# Antibody variants against a Pseudomonadaceae acyltransferase

The target is an acyltransferase from Pseudomonadaceae: MDESFADLTLDGLPEPQLGQDLALRLEGLDALREHGVRLIGQASRQLSIQTPDLEAPLYDNLAVEAAIKRLLLGHPRHQVRILINDSALAMRQGHRLIALAQRLTSNLLIRRPPADQQPEGSCLIVDDQALLRRTGSAPTGFVRYGDRAAVKVQQQVFDRLWASSQPDQELRRMVL

The starting antibody Fv, numbered sequentially along each chain: VH: QVQLQESGPGLVKPSQTLSLTCSFSGFSRPLSRISAGWIRQPSGKGLEWLAYINPSNITRYNPSLKSRLTISKDTSKNQVSLKITSVTAADTAVYFCAREYGGVLLYWGQGTLVTVSS VL: DIQMTQSTSSLSASVGDRVTITCRASQRVSNNLAWYQQKPGKAVKLLIYYASNLLSGVPSRFSGSGSGTDYTLTISSLQQEDFATYFCQQSFDLPPTFGQGTKLEIK

Folding the sequences together gives this model.
Amino acid sequence: MDESFADLTLDGLPEPQLGQDLALRLEGLDALREHGVRLIGQASRQLSIQTPDLEAPLYDNLAVEAAIKRLLLGHPRHQVRILINDSALAMRQGHRLIALAQRLTSNLLIRRPPADQQPEGSCLIVDDQALLRRTGSAPTGFVRYGDRAAVKVQQQVFDRLWASSQPDQELRRMVL
Amino acid sequence: QVQLQESGPGLVKPSQTLSLTCSFSGFSRPLSRISAGWIRQPSGKGLEWLAYINPSNITRYNPSLKSRLTISKDTSKNQVSLKITSVTAADTAVYFCAREYGGVLLYWGQGTLVTVSS
Amino acid sequence: DIQMTQSTSSLSASVGDRVTITCRASQRVSNNLAWYQQKPGKAVKLLIYYASNLLSGVPSRFSGSGSGTDYTLTISSLQQEDFATYFCQQSFDLPPTFGQGTKLEIK
């Protein structure tokens, strides 16, 4: 099925912009995916993704893959970091971001947090400006398109967890 | 051209169920990918949001009327419907449907007057 | 629920006047604030979204401003077709709520 962004501007409203002072409640997988895809497509430097299993309904699509390739190929210092609690499902599904990480090993990095430090829900952080958060297992959350203070707090949490996390051993054992 | 058109009974007796339908046309996205909602306005009064349904078929209702409201979507007919049970004179209003995006009500129908009277 | 208050229910003005309509939220709405125009017998029209963004096709004499809890709609030079009722609406939290409206009348 075509996962492309429908052109919302044909209905009279342009897409929200990275950095815009806007916060929305998100309800349902379609809303989470739409705003996640929109944020990732506007990234200019870095992404930080904390996720239980790489959430295929949100991230396993052509738009996200293309945006991440474009981000990483645009500059050697650009990076995407993923904290994943359990990679087994994503590997069985042939998740596009796992395949991409195997090709872009220097700039698309995946680590697994220690078992006793694995957060619930998920969080996507885009540059130093925006975040999308899913607070539990239900498909609900919120997005903040421009909130540097909230992002700074969440980035510090992410970075601390990243430092205590290791490359995922199951992903490193895959034969190419 | 984008159009929304409400259709309703005009007159409903107290204690009956009010049924409203909104037809969507001219949108570039199918109704299955569109959020839609209902708003009402009693005569000479303000606007009151009633309900919405999103592409994931999640429904949300105004808490003050929650137990009486049902919103649904028929994508084969490009229609969104609202039912209000056990109506009273307080439910007399103009009812609008609207296309929603990101909390914004981009396009509204013309509205349809419903009068609840014995 | 977040209450939206438009302190002025009716405002008289003449063609050519600069008009400002205010809207206050009972808590911060993070620019999730829209302005709508309603005329009798016509569909309600969106004017301003996300506090300050003018919808394509809306005349440039309309503008929106504000942040936090305090928002304004400004019409820089009032035209005959601008006599209508104007509503603000927050979409930050459920349920979305509207101000009670400000009716703009010929003086």
């Amino acid at each position: 099925m075509d996962e492309s962004f429908a052109d919302l501007t044909l209905d009279g409203l342009p897409e929200p912009q990275l950095g815009q002072d806007l916060a929305l409640r998100l309800e349902g997988l379609d809303a989470l995916r739409e705003h996640g895809v929109r944020l990732i497509g506007q990234a200019s430097r870095q992404l930080s993704i904390q996720t239980p299993d790489l959430e295929a309904p949100l991230y396993d699509n052509l738009a996200v893959e293309a945006a991440i390739k474009r981000l990483l190929l645009g500059h050697p210092r650009h990076q995407v970091r993923i904290l994943i609690n359990d990679s087994a499902l994503a590997m069985r599904q042939g998740h596009r971001l796992i395949a991409l990480a195997q090709r872009l090993t220097s700039n698309l990095l995946i680590r697994r947090p220690p078992a006793d430090q694995q957060p619930e829900g998920s969080c996507l952080i885009v540059d130093d400006q925006a975040l999308l958060r899913r607070t539990g297992s239900a498909p609900t959350g919120f997005v903040r398109y421009g909130d540097r203070a909230a992002v700074k707090v969440q980035q510090q949490v992410f970075d601390r967890l990243w430092a205590s996390s290791q490359p995922d051993q199951e992903l490193r054992r895959m034969v190419l | 051209q984008v159009q929304l058109q409400e259709s309703g009974p005009g007159l409903v007796k107290p204690s009956q169920t009010l049924s409203l339908t909104c037809s969507f046309s001219g949108f570039s996205r199918p109704l299955s990918r569109i959020s839609a909602g209902w708003i009402r306005q009693p005569s000479g009064k303000g606007l009151e949001w009633l309900a919405y349904i999103n592409p994931s078929n999640i429904t949300r209702y105004n808490p003050s009327l929650k137990s009486r409201l049902t919103i649904s979507k028929d994508t084969s007919k490009n229609q969104v419907s609202l039912k209000i049970t056990s109506v009273t004179a307080a439910d007399t209003a103009v009812y609008f449907c609207a296309r929603e995006y990101g909390g914004v009500l981009l396009y509204w129908g013309q509205g349809t007057l419903v009068t609840v009277s014995s | 629920d977040i209450q939206m208050t438009q302190s002025t229910s009716s405002l008289s003005a003449s063609v050519g006047d600069r008009v400002t309509i205010t809207c206050r939220a009972s808590q911060r709405v993070s620019n999730n604030l829209a302005w709508y125009q309603q005329k009798p017998g016509k569909a309600v029209k969106l004017l301003i979204y996300y506090a300050s963004n003018l919808l394509s096709g809306v005349p440039s004499r309309f503008s929106g401003s504000g942040s936090g809890t305090d928002y304004t709609l400004t019409i820089s030079s009032l035209q005959q077709e601008d006599f209508a009722t104007y509503f603000c609406q927050q979409s930050f939290d459920l349920p979305p709520t509207f101000g009670q409206g400000t009716k703009l009348e010929i003086k």

All structures and binding outcomes here are computed predictions, not measurements.

## Heavy-chain loops and their light-chain neighbours

With heavy-chain S56L in CDR-H2 and light-chain S30L in CDR-L1, the first design is predicted to grip the target worse than the start. Both substitutions trade a small hydroxyl-bearing side chain for a larger, greasy one. Neither antibody can be placed reliably on the target, so contacts cannot explain the difference.

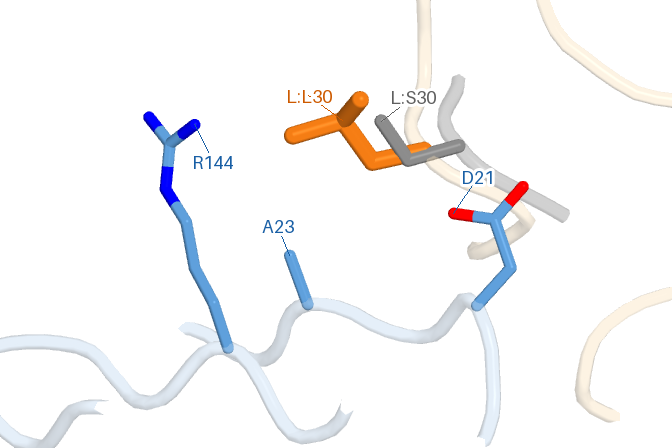
Light-chain S30L near target D21, A23 and R144, with the old side chain gray, the new one orange and target residues blue. These views use one predicted model apiece and draw its polar contacts as dashes; some don't hold up in repeat predictions, and the text doesn't count them.

The design carrying heavy-chain Y107R in CDR-H3 and light-chain Y49R in the framework is expected to associate less readily than the start, which remains the current lead. Two aromatic rings give way to flexible, positive side chains, again without a dependable structure to interpret.

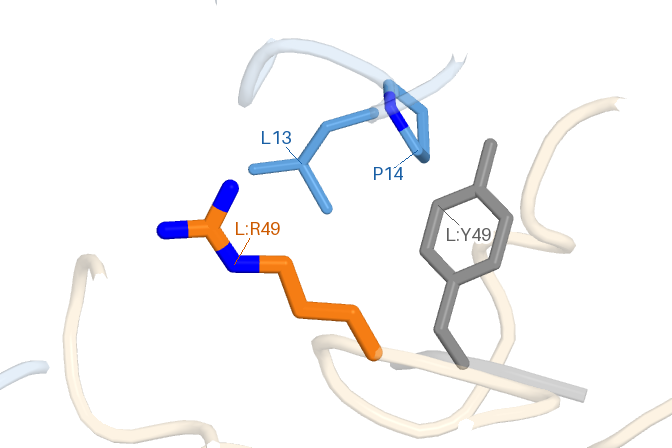
Light-chain Y49R beside target L13 and P14.

If heavy-chain R29L in CDR-H1 and heavy-chain S56E are made, predicted binding is far better. A well-defined complex now appears. Heavy-chain L29 only grazes target L10 and D11, while heavy-chain E56 rests against target G28 and L29 and hydrogen-bonds to the backbone of target L29 and D30. A carboxylate suits the exposed amides at the start of a helix, which may outweigh repulsion from target D30. Either substitution could be responsible, and both carry forward in the new current lead.

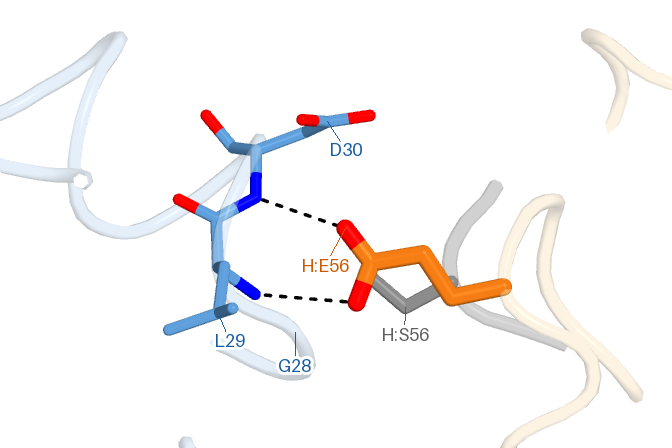
Heavy-chain S56E with target G28, L29 and D30.

## The patch around target L13

With heavy-chain L106W in CDR-H3 and light-chain Y50H in CDR-L2, the modelled grip is far worse. In the current lead, both residues touch target L13, and light-chain Y50 also covers target L22 and L24. The variant has no reliable placement. Tryptophan may crowd this leucine patch, or the smaller, more polar histidine may cover it poorly.

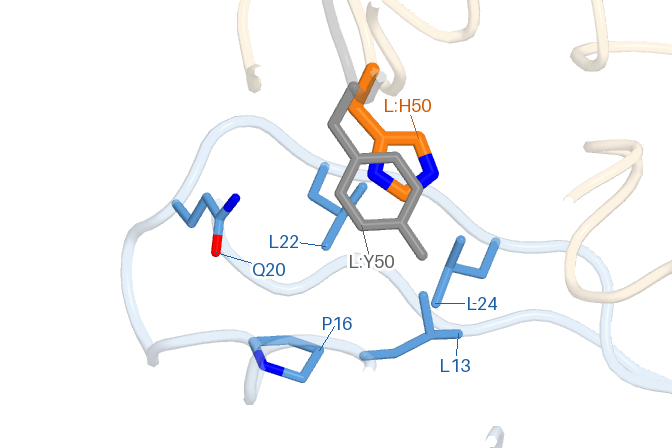
Light-chain Y50H among target L13, P16, Q20, L22 and L24.

Pairing heavy-chain Y101T in CDR-H3 with light-chain Y50L gives a design expected to associate far less readily. Heavy-chain Y101 lies against target G12 and L13 and hydrogen-bonds to target E34. Threonine probably cannot span that distance, and leucine lacks the broad face of light-chain Y50, though the new complex is too uncertain to confirm either idea.

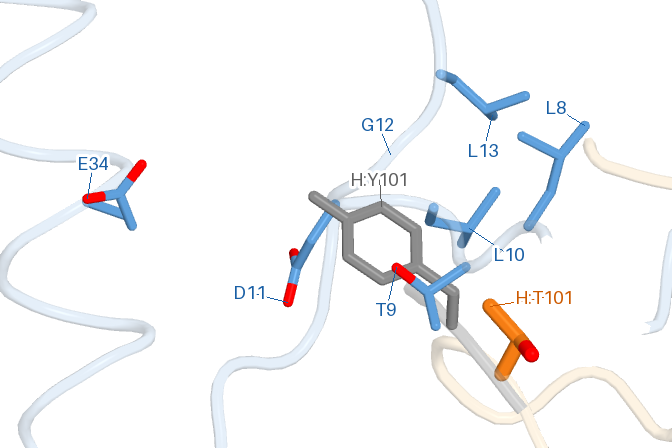
Heavy-chain Y101T with target L8 through L13 and E34.

## CDR-L1 and CDR-H2

If heavy-chain E56G and light-chain S30R are made, binding is predicted to be far poorer. Light-chain S30 sits against target A23, pairs with it backbone to backbone, and hydrogen-bonds to target R144. Arginine would bring positive charge toward that target arginine, while glycine removes the carboxylate at the target helix. Either might explain why no clear binding arrangement emerges.

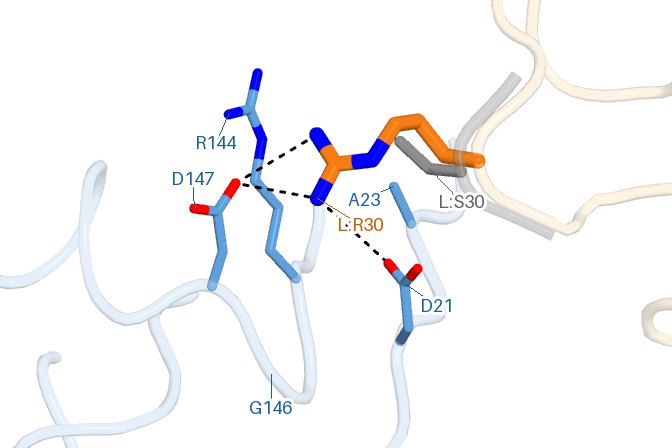
Light-chain S30R near target D21, A23, R144, G146 and D147.

With heavy-chain E56S and light-chain N31Y, the antibody is computed to hold the target far more weakly, and its position becomes uncertain. Light-chain N31 touches target D21 and hydrogen-bonds to its backbone, a short-range task for which tyrosine may be too large. Serine, meanwhile, may be too short to reach the helix as heavy-chain E56 does.

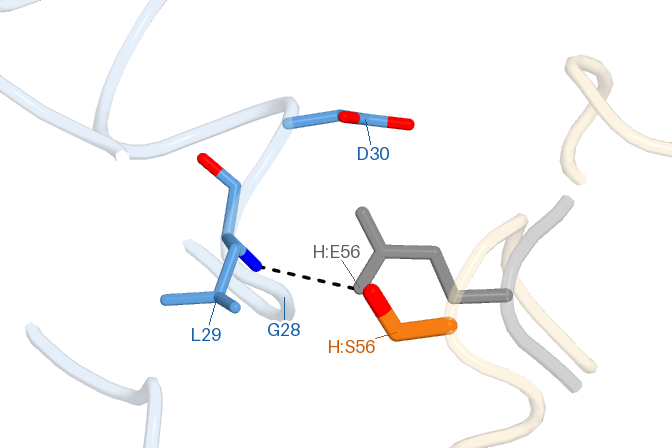
Heavy-chain E56S beside target G28, L29 and D30.

The design combining light-chain N31L with light-chain S56T in CDR-L2 is predicted to associate far less readily. Leucine still touches target D21 but cannot make the hydrogen bond, and threonine loses the serine's contact with target D7.

Contacts also change farther away. Heavy-chain E56 loses its bond to the target D30 backbone, along with that close like-charge approach. Heavy-chain R33 gains a salt bridge to target D30 but nears target R33. Lost hydrogen bonds plausibly contribute, though no single cause is isolated.

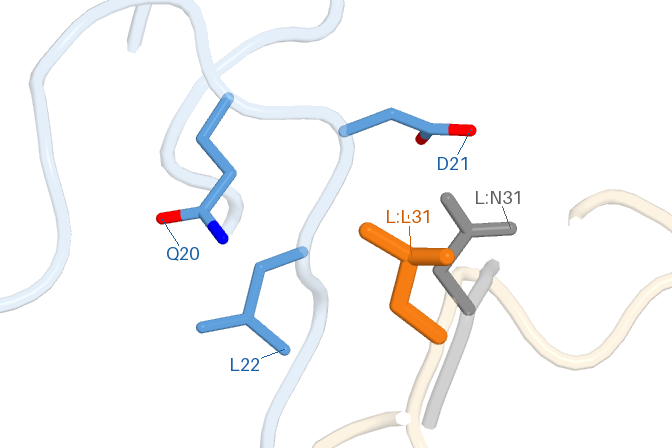
Light-chain N31L with target Q20, D21 and L22.

## CDR-L3, CDR-H3 and the surrounding loops

If light-chain S91Q and F92N are made in CDR-L3, expected binding is poorer. Light-chain position 91 only brushes target R25 with either side chain, whereas asparagine gives up the phenylalanine's contact with target A23. The antibody shifts, and heavy-chain E56 loses its contacts with target G28 and the target L29 backbone. Nonpolar bulk at light-chain 92 may help keep the antibody seated.

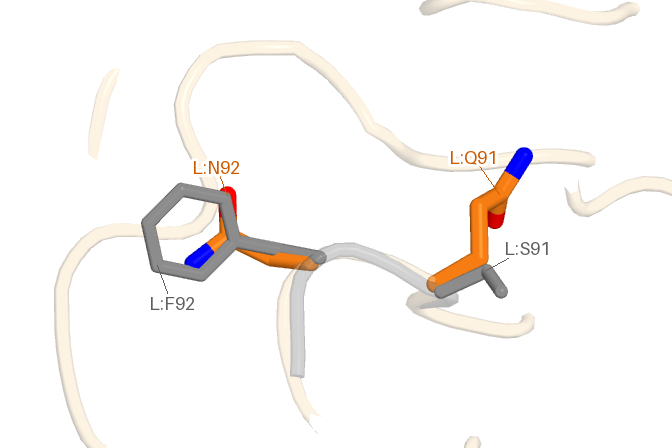
Light-chain F92N and S91Q, with the old antibody overlaid on the new pose.

With heavy-chain E56V and Y101L, the predicted grip is far worse, and no trustworthy complex results. Both replacements are purely hydrocarbon side chains, unable to reproduce the glutamate's bonds to the target L29 and D30 backbone or the tyrosine's bond to target E34. Hydrophobic contact alone seems insufficient for at least one of these sites.

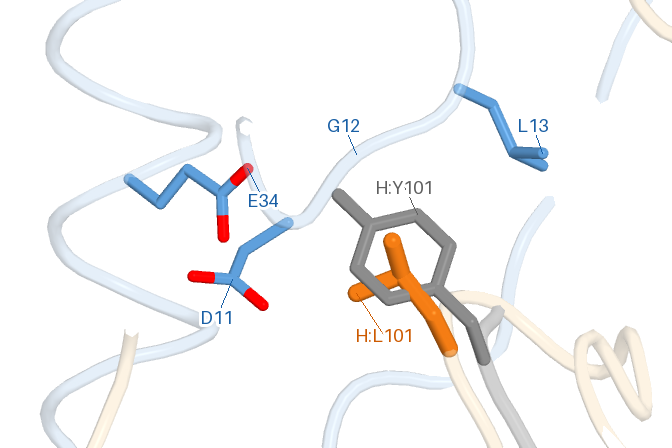
Heavy-chain Y101L near target D11, G12, L13 and E34.

A design with heavy-chain Y101R and light-chain S91F is modelled as associating far less readily. Arginine forms a salt bridge with target E34 and bonds to the target T9 backbone, but it abandons target G12 and L13 and approaches the positive target R38. The new phenylalanine merely skims target L24, while target A23 loses its backbone bond to light-chain S30 and its contact with light-chain F92. A new salt bridge need not repay losses elsewhere.

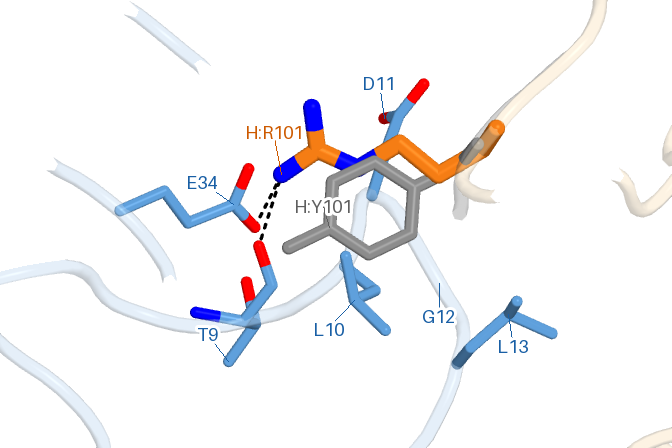
Heavy-chain Y101R with target T9 through L13 and E34.

If heavy-chain E56G and L106D are made, computed binding is far poorer, with no dependable placement. Glycine again removes the side chain that bonds to the target helix. Aspartate puts a charge where leucine meets target L13, and burying it without a partner would probably be costly.

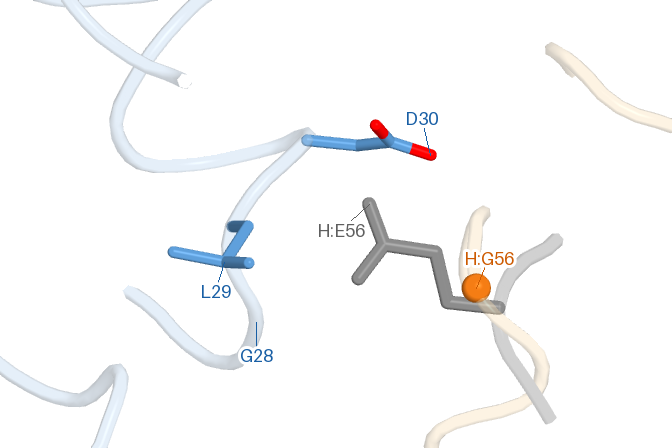
Heavy-chain E56G beside target G28, L29 and D30.

With light-chain S30V and Y50L, the antibody is expected to grip far worse. Valine lacks the serine hydroxyl available to target R144, and leucine offers less surface than tyrosine to target L13, L22 and L24. These explanations remain inferences, because the variant's geometry is unresolved.

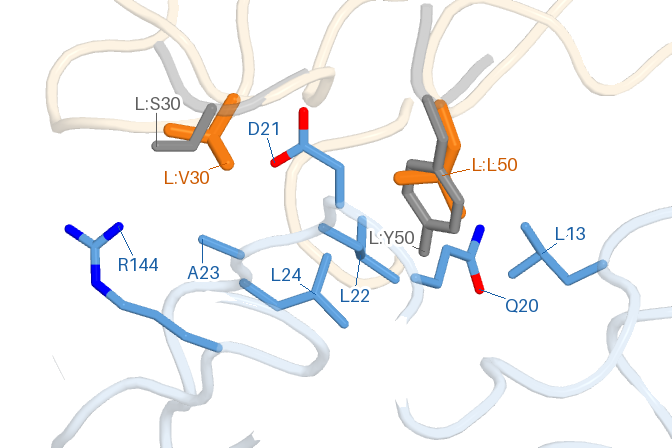
Light-chain S30V and Y50L with target L13, Q20 through L24, and R144.

The design bearing heavy-chain G102Y and light-chain F92I is predicted to associate more readily. Where glycine hardly reaches target L24, tyrosine nestles against target L26, A31, E34 and H35 and hydrogen-bonds to the last two. It appears to fill unused space that suits both a ring and a hydroxyl. Isoleucine keeps the contact with target A23 and adds target L24. The two effects cannot be separated, and both substitutions pass into the current lead.

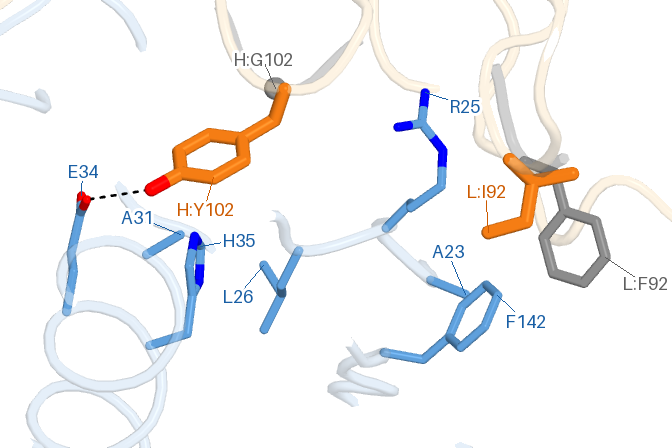
Heavy-chain G102Y and light-chain F92I with target A23, R25, L26, A31, E34, H35 and F142.

If light-chain S91G and L94W are added, modelled binding is better. Tryptophan retains the leucine's contact with target R25 and extends to target E27, touching it and supplying a hydrogen bond. Glycine, like serine, scarcely meets target R25, but it may let the loop adjust. Light-chain I92 gains a backbone hydrogen bond to target R25 and light-chain N31 another bond to target D21, while heavy-chain E56 stops packing against target L29. Both substitutions are kept, their individual shares unknown.

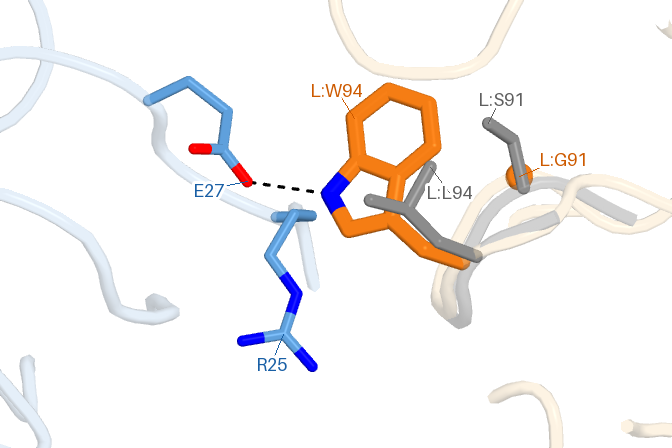
Light-chain L94W and S91G beside target R25 and E27.

## The whole interface

The best design overall carries heavy-chain R29L, S56E and G102Y with light-chain S91G, F92I and L94W, and is predicted to bind far better than the start.

Its sequence: VH: QVQLQESGPGLVKPSQTLSLTCSFSGFSLPLSRISAGWIRQPSGKGLEWLAYINPENITRYNPSLKSRLTISKDTSKNQVSLKITSVTAADTAVYFCAREYYGVLLYWGQGTLVTVSS VL: DIQMTQSTSSLSASVGDRVTITCRASQRVSNNLAWYQQKPGKAVKLLIYYASNLLSGVPSRFSGSGSGTDYTLTISSLQQEDFATYFCQQGIDWPPTFGQGTKLEIK

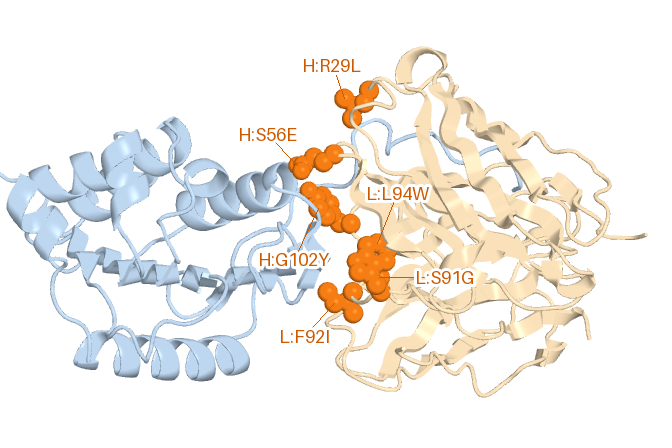
The final complex, with the target pale blue, the antibody pale orange and side chains that differ from the start as orange spheres.

Because substitutions come in pairs, preferences at single positions are tentative. The predictions favor nonpolar cover for target L13, supplied by heavy-chain Y101, V104 and L106 and light-chain Y49 and Y50. At the target helix, they favor glutamate at heavy-chain 56 to bond to the backbone, and tyrosine at heavy-chain 102 to reach target E34 and H35. The glutamate's gain comes together with leucine at heavy-chain 29.

Along target D21 to E27, they favor small hydrogen-bonding residues at light-chain 30 and 31, little bulk at light-chain 91, a hydrophobic side chain at light-chain 92 and tryptophan at light-chain 94. Salt bridges also feature, although none of these is varied: heavy-chain R60 to target E27, light-chain D93 to target R25, and light-chain R28 to target D147.

The predictions argue against placing charge beside target L13, removing the tyrosines that cover it, or exchanging well-placed hydrogen-bonding side chains for greasy ones.